# Fitting a nanobody to a charged, polar patch on a GST domain

A surface that mixes charged side chains, polar strands and small hydrophobic patches is a tricky one to bind. Covering it strips water from groups that then need new partners, so every binder residue faces a trade between burying surface and supplying hydrogen bonds. Here that surface belonged to a GST N-terminal domain-containing protein from Burkholderia sp. lig30, and the binder was a 115-residue nanobody.

Target sequence: MLIKALRVGLGQLILLSDAVSRPRPQRRGAQGQANVEKEAARLSLYQFHSCPFCVKTRRALHRLNVPMTLHDAKNDPIARDRLLAGGGKIKVPCLHIQEEGQSRWLYESNAIIAYLEQRFAGIA

Starting nanobody: QVQLQESGGGLVQAGGSLRLSCAVSGITISRYDMYWYRQAPGKQRELVAIIWPGGNIFYADSAKGRFTISRDNTKNTVYLQMDNLKPEDTAVYYCNAETGREDYWGQGTQVTVSS

Predicted structure:
């Protein structure tokens, strides 16, 4: 009971801190942003809303100005089953990458953020 | 418009076979994760099988050894061959495509297995 209450409270503090301190999003020309939206359409992020590593990843997406479909792997059993079957473990954040001929599941917030920066930061 | 339409369901005796089809329009099935789910009365929808863009396949434990997922890219159609059917396989079977941005479901096809 007490440990669960502390975990919930820490999660709410993390969400509040994120809400008031988000970095400013990267600005692009209209064509550049359209290209980002096209590239991002084949990506989705499996995550828990209040998980610190997931918040870190969503902050990076916000800074990079990348629209991202979010799947709730905590409360959505369909999302959780897909994460387990495709990625091999229920661990978040996980970026699902659907490229031609491949379905990739990329774990670890730092690796996900590095991938997103490599793919999107240079788009003007 | 993305549309998924299941067919091939029906009533079959235990030990029998059925082949379900999912005709897809609006997307190219070889580019996306394609799923079969089922939902028995009063139960939660459960995963049956996956075929991934590269052709790799996953089966839930309840389906292993009895069910076979496949696709025909020229017809843009996904199949579920169900052999050695059991009464507990009775459910509405759903085809599903997950495209990153959207999650598309068919209307479902009823499979009823009698003893």
């Amino acid at each position: 009971m007490l440990i669960k209450a502390l975990r919930v409270g820490l999660g709410q503090l993390i969400l509040l801190s994120d809400a008031v301190s988000r970095p400013r999003p990267q600005r692009r020309g209209a064509q550049g942003q359209a290209n980002v939206e096209k590239e991002a359409a084949r990506l989705s992020l499996y995550q828990f809303h209040s998980c610190p590593f997931c918040v870190k990843t969503r902050r990076a997406l916000h800074r990079l100005n990348v629209p991202m479909t979010l799947h709730d792997a905590k409360n959505d059993p369909i999302a959780r089953d897909r994460l387990l079957a495709g990625g091999g473990k229920i661990k978040v954040p996980c970026l699902h990458i659907q490229e031609e001929g491949q379905s990739r599941w990329l774990y670890e917030s730092n690796a996900i953020i590095a991938y997103l920066e490599q793919r999107f930061a240079g788009i003007a | 418009q993305v549309q998924l339409q299941e067919s091939g369901g029906g009533l079959v005796q235990a030990g029998g076979s059925l082949r379900l089809s999912c005709a897809v329009s609006g997307i190219t099935i070889s580019r996306y994760d394609m799923y079969w789910y089922r939902q028995a009365p009063g139960k939660q929808r459960e995963l049956v099988a996956i075929i991934w863009p590269g052709g790799n396949i996953f089966y839930a434990d309840s389906a292993k050894g009895r069910f076979t997922i496949s696709r025909d890219n020229t017809k843009n159609t996904v199949y579920l061959q169900m052999d050695n059917l059991k009464p507990e396989d009775t459910a509405v079977y759903y085809c599903n495509a997950e495209t990153g941005r959207e999650d598309y479901w068919g209307q479902g096809t009823q499979v009823t297995v009698s003893s």

All structures and binding outcomes here were computed, not measured. Residues are numbered sequentially along each chain, without an antibody numbering scheme. Every replacement was in the binder, and each variant was built on and compared with the baseline, the best design up to that point.

## E98I

In CDR3, E98 lay against target R82 and made a backbone hydrogen bond to target Q98. With E98I, the binder was expected to bind about as tightly. Isoleucine kept the backbone bond and lost the R82 contact, while binder L47 settled against target D81. The acid apparently contributed little in this setting, and the baseline stayed.

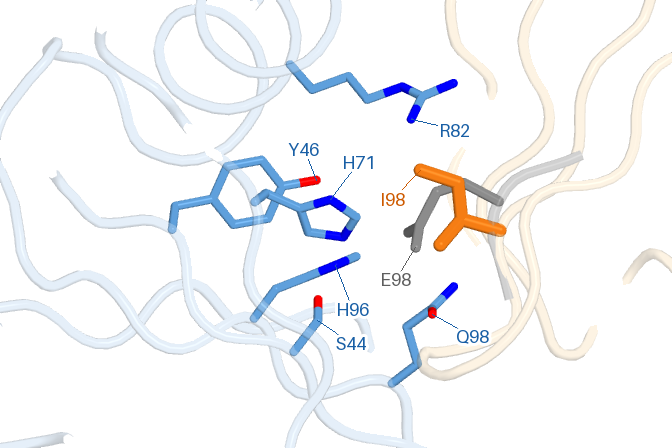
E98I near target Y46, R82 and Q98, with the old side chain gray, the new one orange and target residues blue. Here and below, any dashes link polar atoms that lie close in one sampled model; only those that persist from model to model count as bonds in the text.

## N96L

N96, also in CDR3, hydrogen-bonded to target R82. N96L gave what was likely a far poorer binder than the baseline, and the complex could not be modelled reliably. Leucine is close to asparagine in size but cannot accept a hydrogen bond from arginine, which may explain the loss.

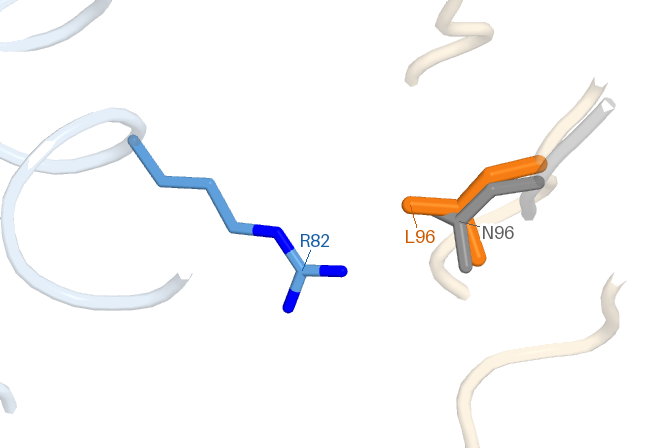
N96L beside target R82.

## Y32W

Y32 in CDR1 only grazed target Q98. Following Y32W, predicted binding was essentially unaltered. The larger ring rested more fully against Q98, but that seemed insufficient, and the replacement was not adopted on its own.

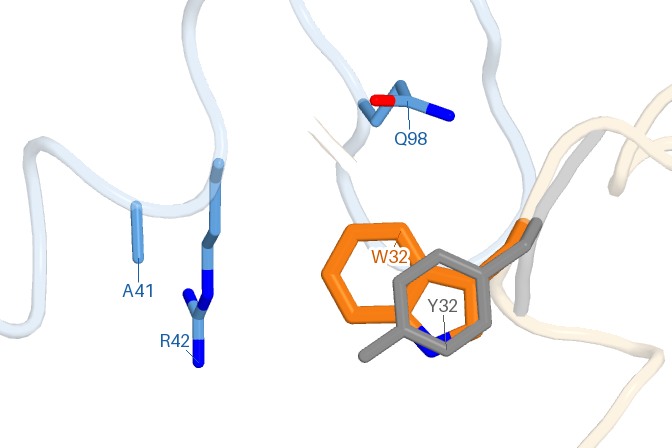
Y32W with target A41, R42 and Q98.

## D33E

D33 in CDR1 hydrogen-bonded to H96, Q98 and S103 on the target's strands. With D33E, the binder was expected to bind far less tightly, and no dependable binding orientation emerged. The charge was unchanged, so the extra methylene probably pushed the carboxylate out of register with its partners.

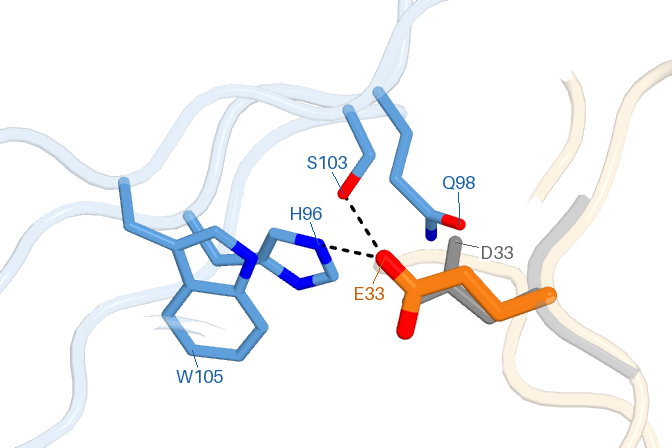
D33E with target H96, Q98 and S103.

## Y32W/E102G

This variant paired a tryptophan at position 32, where tyrosine skimmed target Q98, with a glycine in place of CDR3's E102, which had no lasting target contact. Y32W/E102G was likely a far better binder and became the baseline.

W32 lay against target R42 and Q98, while G102 just brushed target T69. Binder E98 gained a hydrogen bond to target Y46 and a salt bridge to R82. Binder G100 exchanged its bond to target Q98 for a backbone pairing with A41, and binder R101 let go of the target E37 backbone. Since Y32W alone had been neutral, E102G evidently mattered, either by itself or in concert with the tryptophan. Glycine's flexibility may have let CDR3 seat differently.

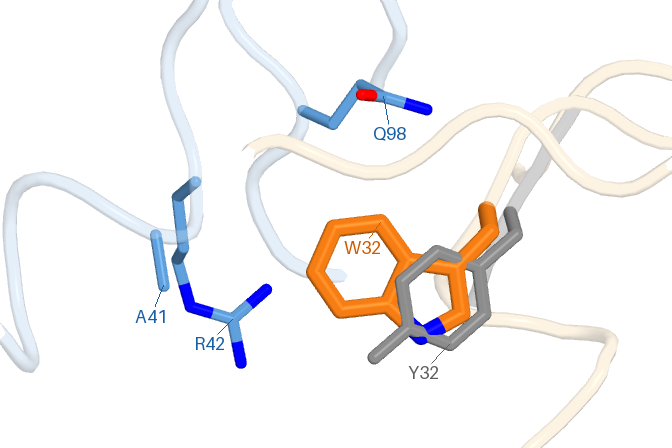
The Y32W replacement of this pair, with target A41, R42 and Q98.

## Y35N

Y35 in CDR1 leaned on target R82. Following Y35N, predicted binding was enhanced, and the variant became the baseline. Asparagine scarcely reached R82, binder Y37 lost its hydrogen bond to that arginine, and binder L47 came against target D81. The contacts do not readily explain the gain, though removing a bulky ring may have eased crowding around R82.

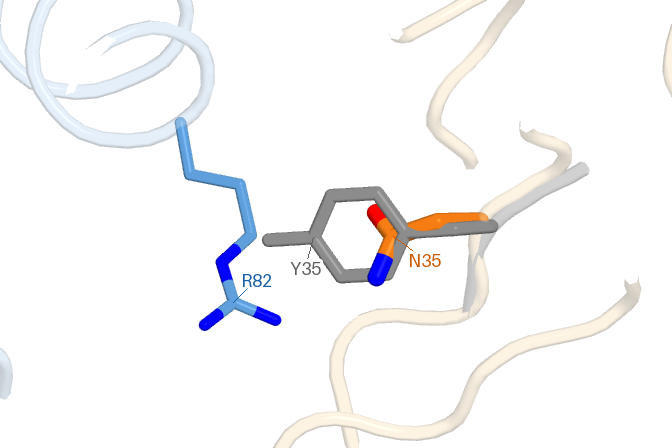
Y35N beside target R82.

## D33N

Here D33, the partner of target H96, Q98 and S103, became an amide. With D33N, the binder was expected to bind far less tightly, and its placement on the target became uncertain. Asparagine has nearly the same shape, but loses the charge and turns an acceptor into a donor. Together with D33E, this suggested that both chemistry and reach mattered.

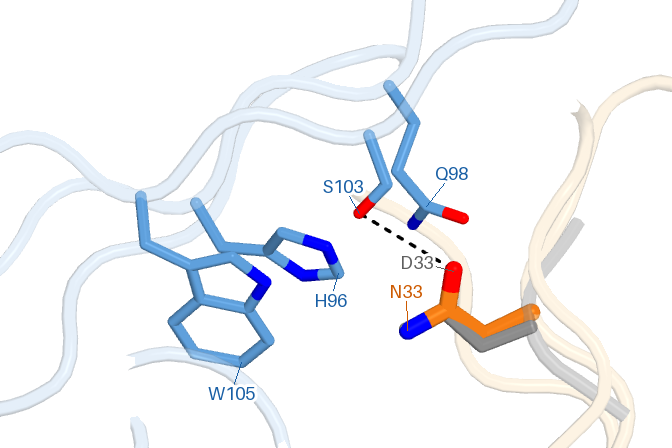
D33N with target H96, Q98 and S103.

## P53I

P53 in CDR2 sat against target G101, Q102 and S103. P53I was likely a better binder than the baseline and was carried forward. Isoleucine covered target Q98, G101 and Q102. Binder G54 lost its backbone pairing with G101, but CDR1 gained backbone hydrogen bonds, from R31 to target R42 and from D33 to target Q98. The branched side chain probably fitted this strand and turn better, helping the neighboring loop settle.

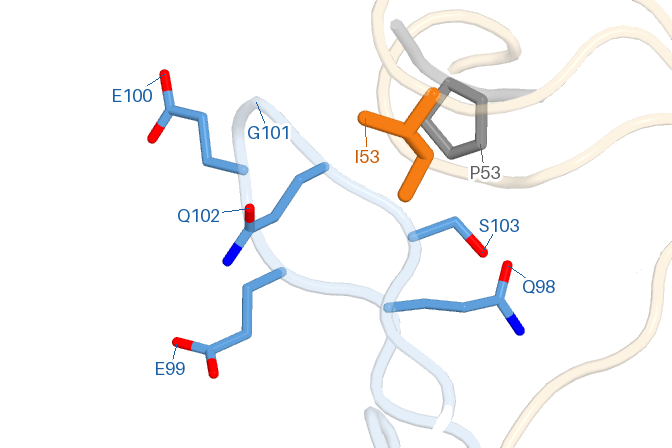
P53I with the target stretch from Q98 to S103.

## W32P

W32 rested on target R42 and Q98. Following W32P, predicted binding was sharply reduced. Proline made only glancing contact with Q98, and the bond from binder R31 to target R42 disappeared. Framework residues Y37 and Q44 also lost their respective holds on the target I78 backbone and P77. Losing the broad ring and constraining the backbone could both have unsettled CDR1.

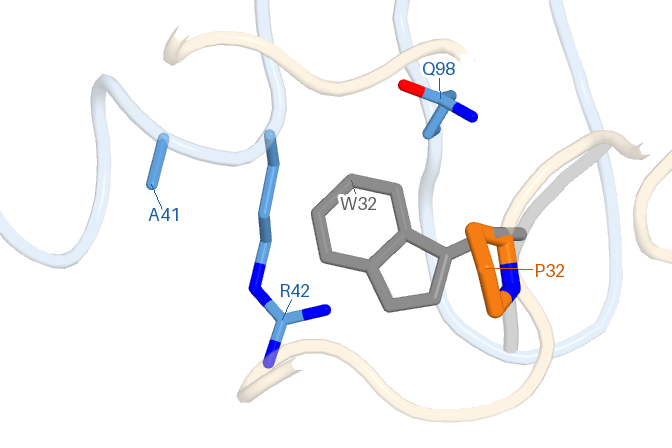
W32P with target A41, R42 and Q98.

## D103G

D103 in CDR3 formed a salt bridge with target R82. With D103G, the binder was expected to bind less tightly. Glycine made no persistent contact, and hydrogen bonds from binder Y37, L47 and E98 to target I78, D81 and S44, respectively, were lost. The charge pair likely helped hold this side of the interface in place.

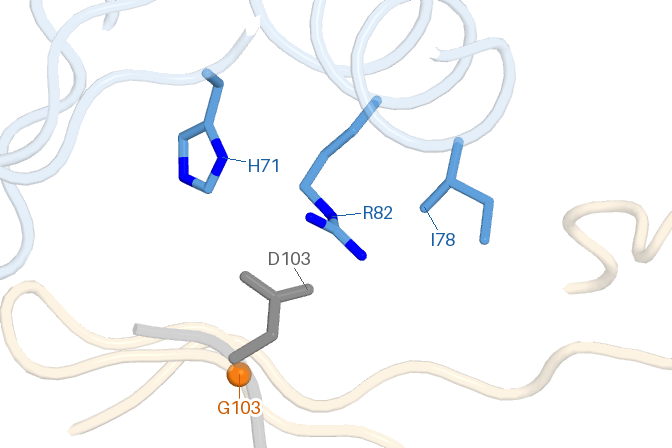
D103G with target H71, I78 and R82.

## I53P/E98L

I53 covered target Q98, G101 and Q102. E98 by now hydrogen-bonded to target S44, Y46, H71 and H96, as well as forming its salt bridge with R82. I53P/E98L was likely a far poorer binder than the baseline.

Leucine kept the backbone bond to target Q98 and touched R82, but the polar side-chain network vanished. With proline back, the CDR1 backbone bonds gained under P53I went too. The replacements cannot be separated here, although E98 plausibly had more to lose than when E98I was tried, before that network had formed.

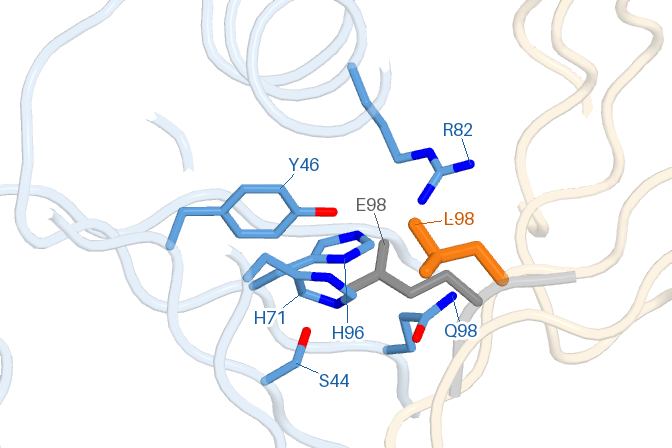
The E98L replacement of this pair, with target S44, Y46, H71, R82 and H96.

## N35T

N35 was only lightly in touch with target R82. Following N35T, predicted binding was about the same, so asparagine stayed. Threonine had no regular target contact, while binder Y37 and L47 gave up hydrogen bonds to target I78 and D81 and packed against R82. Smallness seemed to count for more here than any particular interaction.

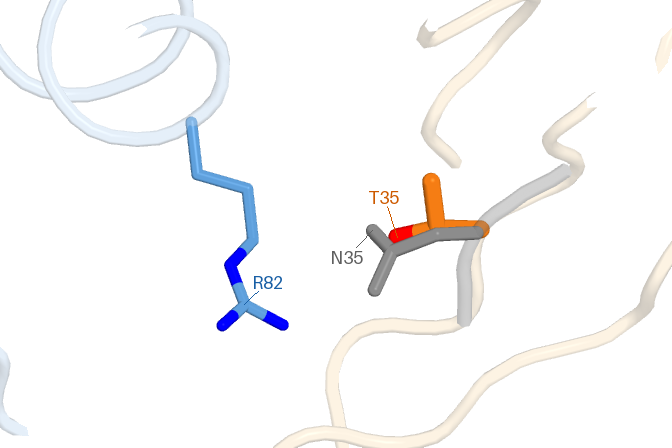
N35T beside target R82.

## N96T

N96 still offered its hydrogen bond to target R82. With N96T, the binder was expected to bind less tightly. Threonine did not stay in contact with the target, and framework contacts with target P77 and D81 weakened. Although polar, it was probably too short to stand in for the amide. Like leucine, it failed to preserve the bond.

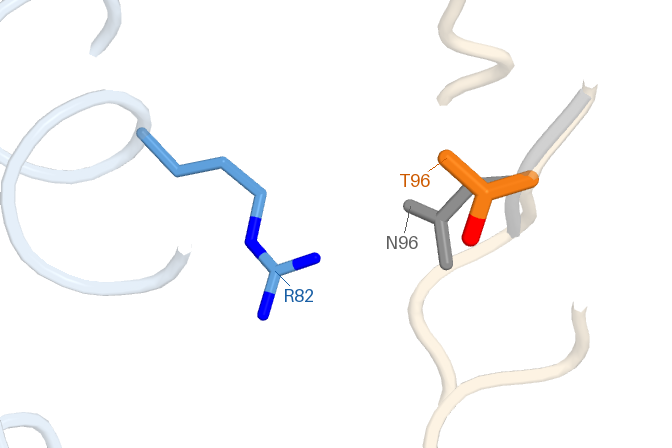
N96T beside target R82.

## D33P

D33 now bonded to target H96 and S103, and through its backbone to Q98. D33P was likely a far poorer binder, with no trustworthy model of the complex. Proline has neither a carboxylate nor a backbone NH, so it presumably could not sustain this network.

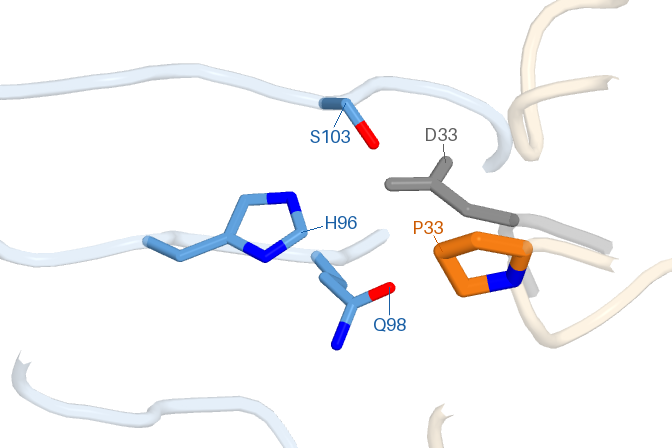
D33P with target H96, Q98 and S103.

## W32F/I53P

W32 and I53 both touched target Q98, with W32 also on R42 and I53 on G101 and Q102. Following W32F/I53P, predicted binding was greatly reduced. Phenylalanine only skimmed target A41 and Q98, proline withdrew from Q98, and the backbone bonds of binder R31 and D33 were lost. Poorer coverage of Q98 is a plausible cause, but the share of each replacement is unknown.

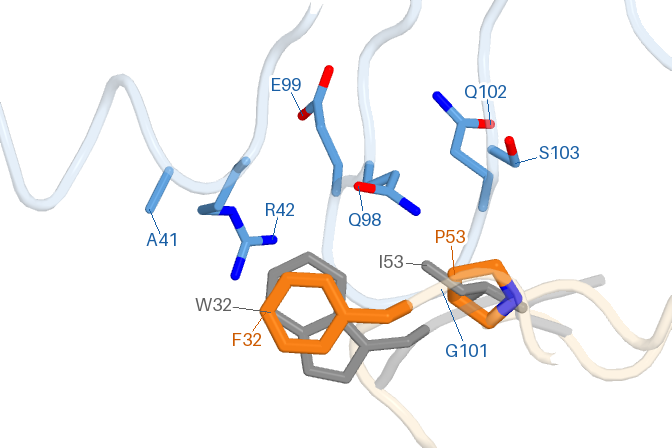
W32F/I53P with target A41, R42, Q98, G101, Q102 and S103.

## D103Y

This variant put an aromatic ring in place of D103, the salt-bridge partner of target R82. With D103Y, the binder was expected to bind less tightly. Tyrosine hydrogen-bonded to target Y46 and lay against H71 and I78, while binder D33 picked up a salt bridge to R82. However, binder Y37, R45 and L47 lost contacts with target I78 and D81. As with glycine, removing the acid seemed to loosen the framework's grip, and the new contacts did not compensate.

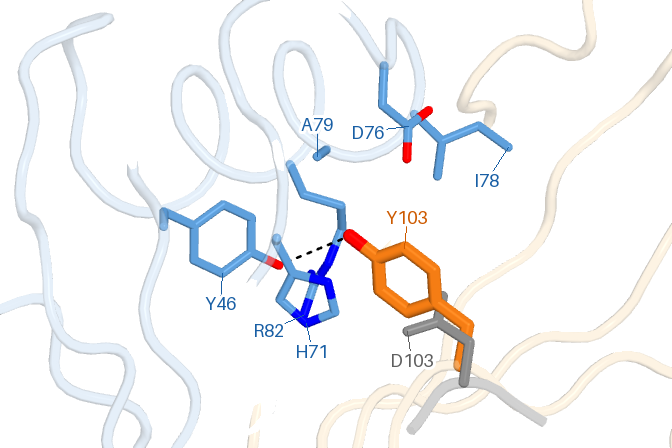
D103Y with target Y46, H71, I78 and R82.

## G100W

G100 in CDR3 made backbone hydrogen bonds to target A41 and T69. G100W was likely a poorer binder than the baseline. Tryptophan kept the T69 bond but traded the A41 backbone pairing for packing, and binder R101 left A41. Glycine probably allowed a close approach that a large side chain obstructed.

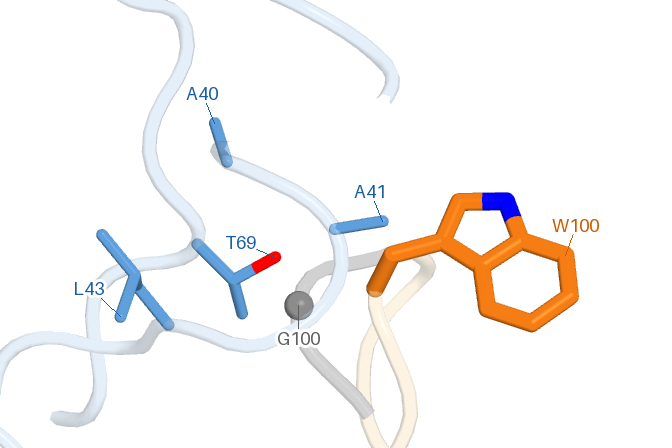
G100W with target A40, A41, L43 and T69.

## The final design and what the target wants

The best design overall carried Y32W/Y35N/P53I/E102G. It was predicted to bind far better than the starting nanobody, with a confidently modelled interface.

Final nanobody: QVQLQESGGGLVQAGGSLRLSCAVSGITISRWDMNWYRQAPGKQRELVAIIWIGGNIFYADSAKGRFTISRDNTKNTVYLQMDNLKPEDTAVYYCNAETGRGDYWGQGTQVTVSS

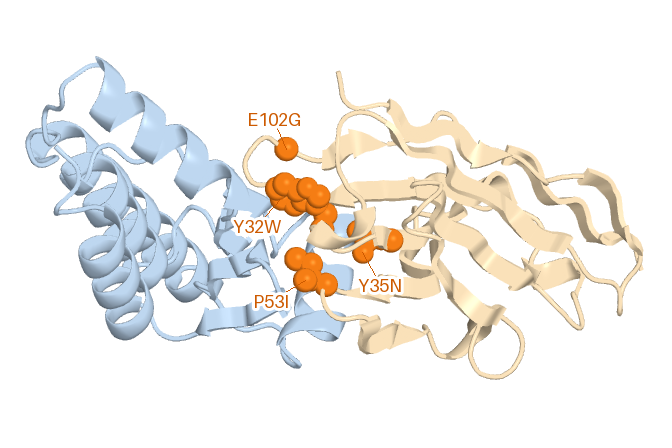
The final complex, with the target pale blue, the binder pale orange and side chains that differ from the start as orange spheres.

The predictions favored precise polar partners at the center of the site. Binder position 33 needed aspartate facing target H96, Q98 and S103, with no tolerance for the longer, neutral or cyclic alternatives tried. Target R82 was best served by binder N96 and D103. It also paired with binder E98, whose network extended to target S44, Y46, H71 and H96, though that glutamate was never tested alone in the improved design.

Around this center, the models favored tryptophan at binder position 32, in the company of G102, and isoleucine at 53, both covering target Q98. They preferred a small polar residue at 35 and glycine at 100. Binder W52 and F58 against target A85, and the framework against target P77, I78 and D81, completed the interface but were not varied.

The predictions argued against proline at binder positions 32, 33 and 53, bulk at 35 and 100, and trading R82's partners at 96 and 103 for side chains that merely added surface or fell short of it.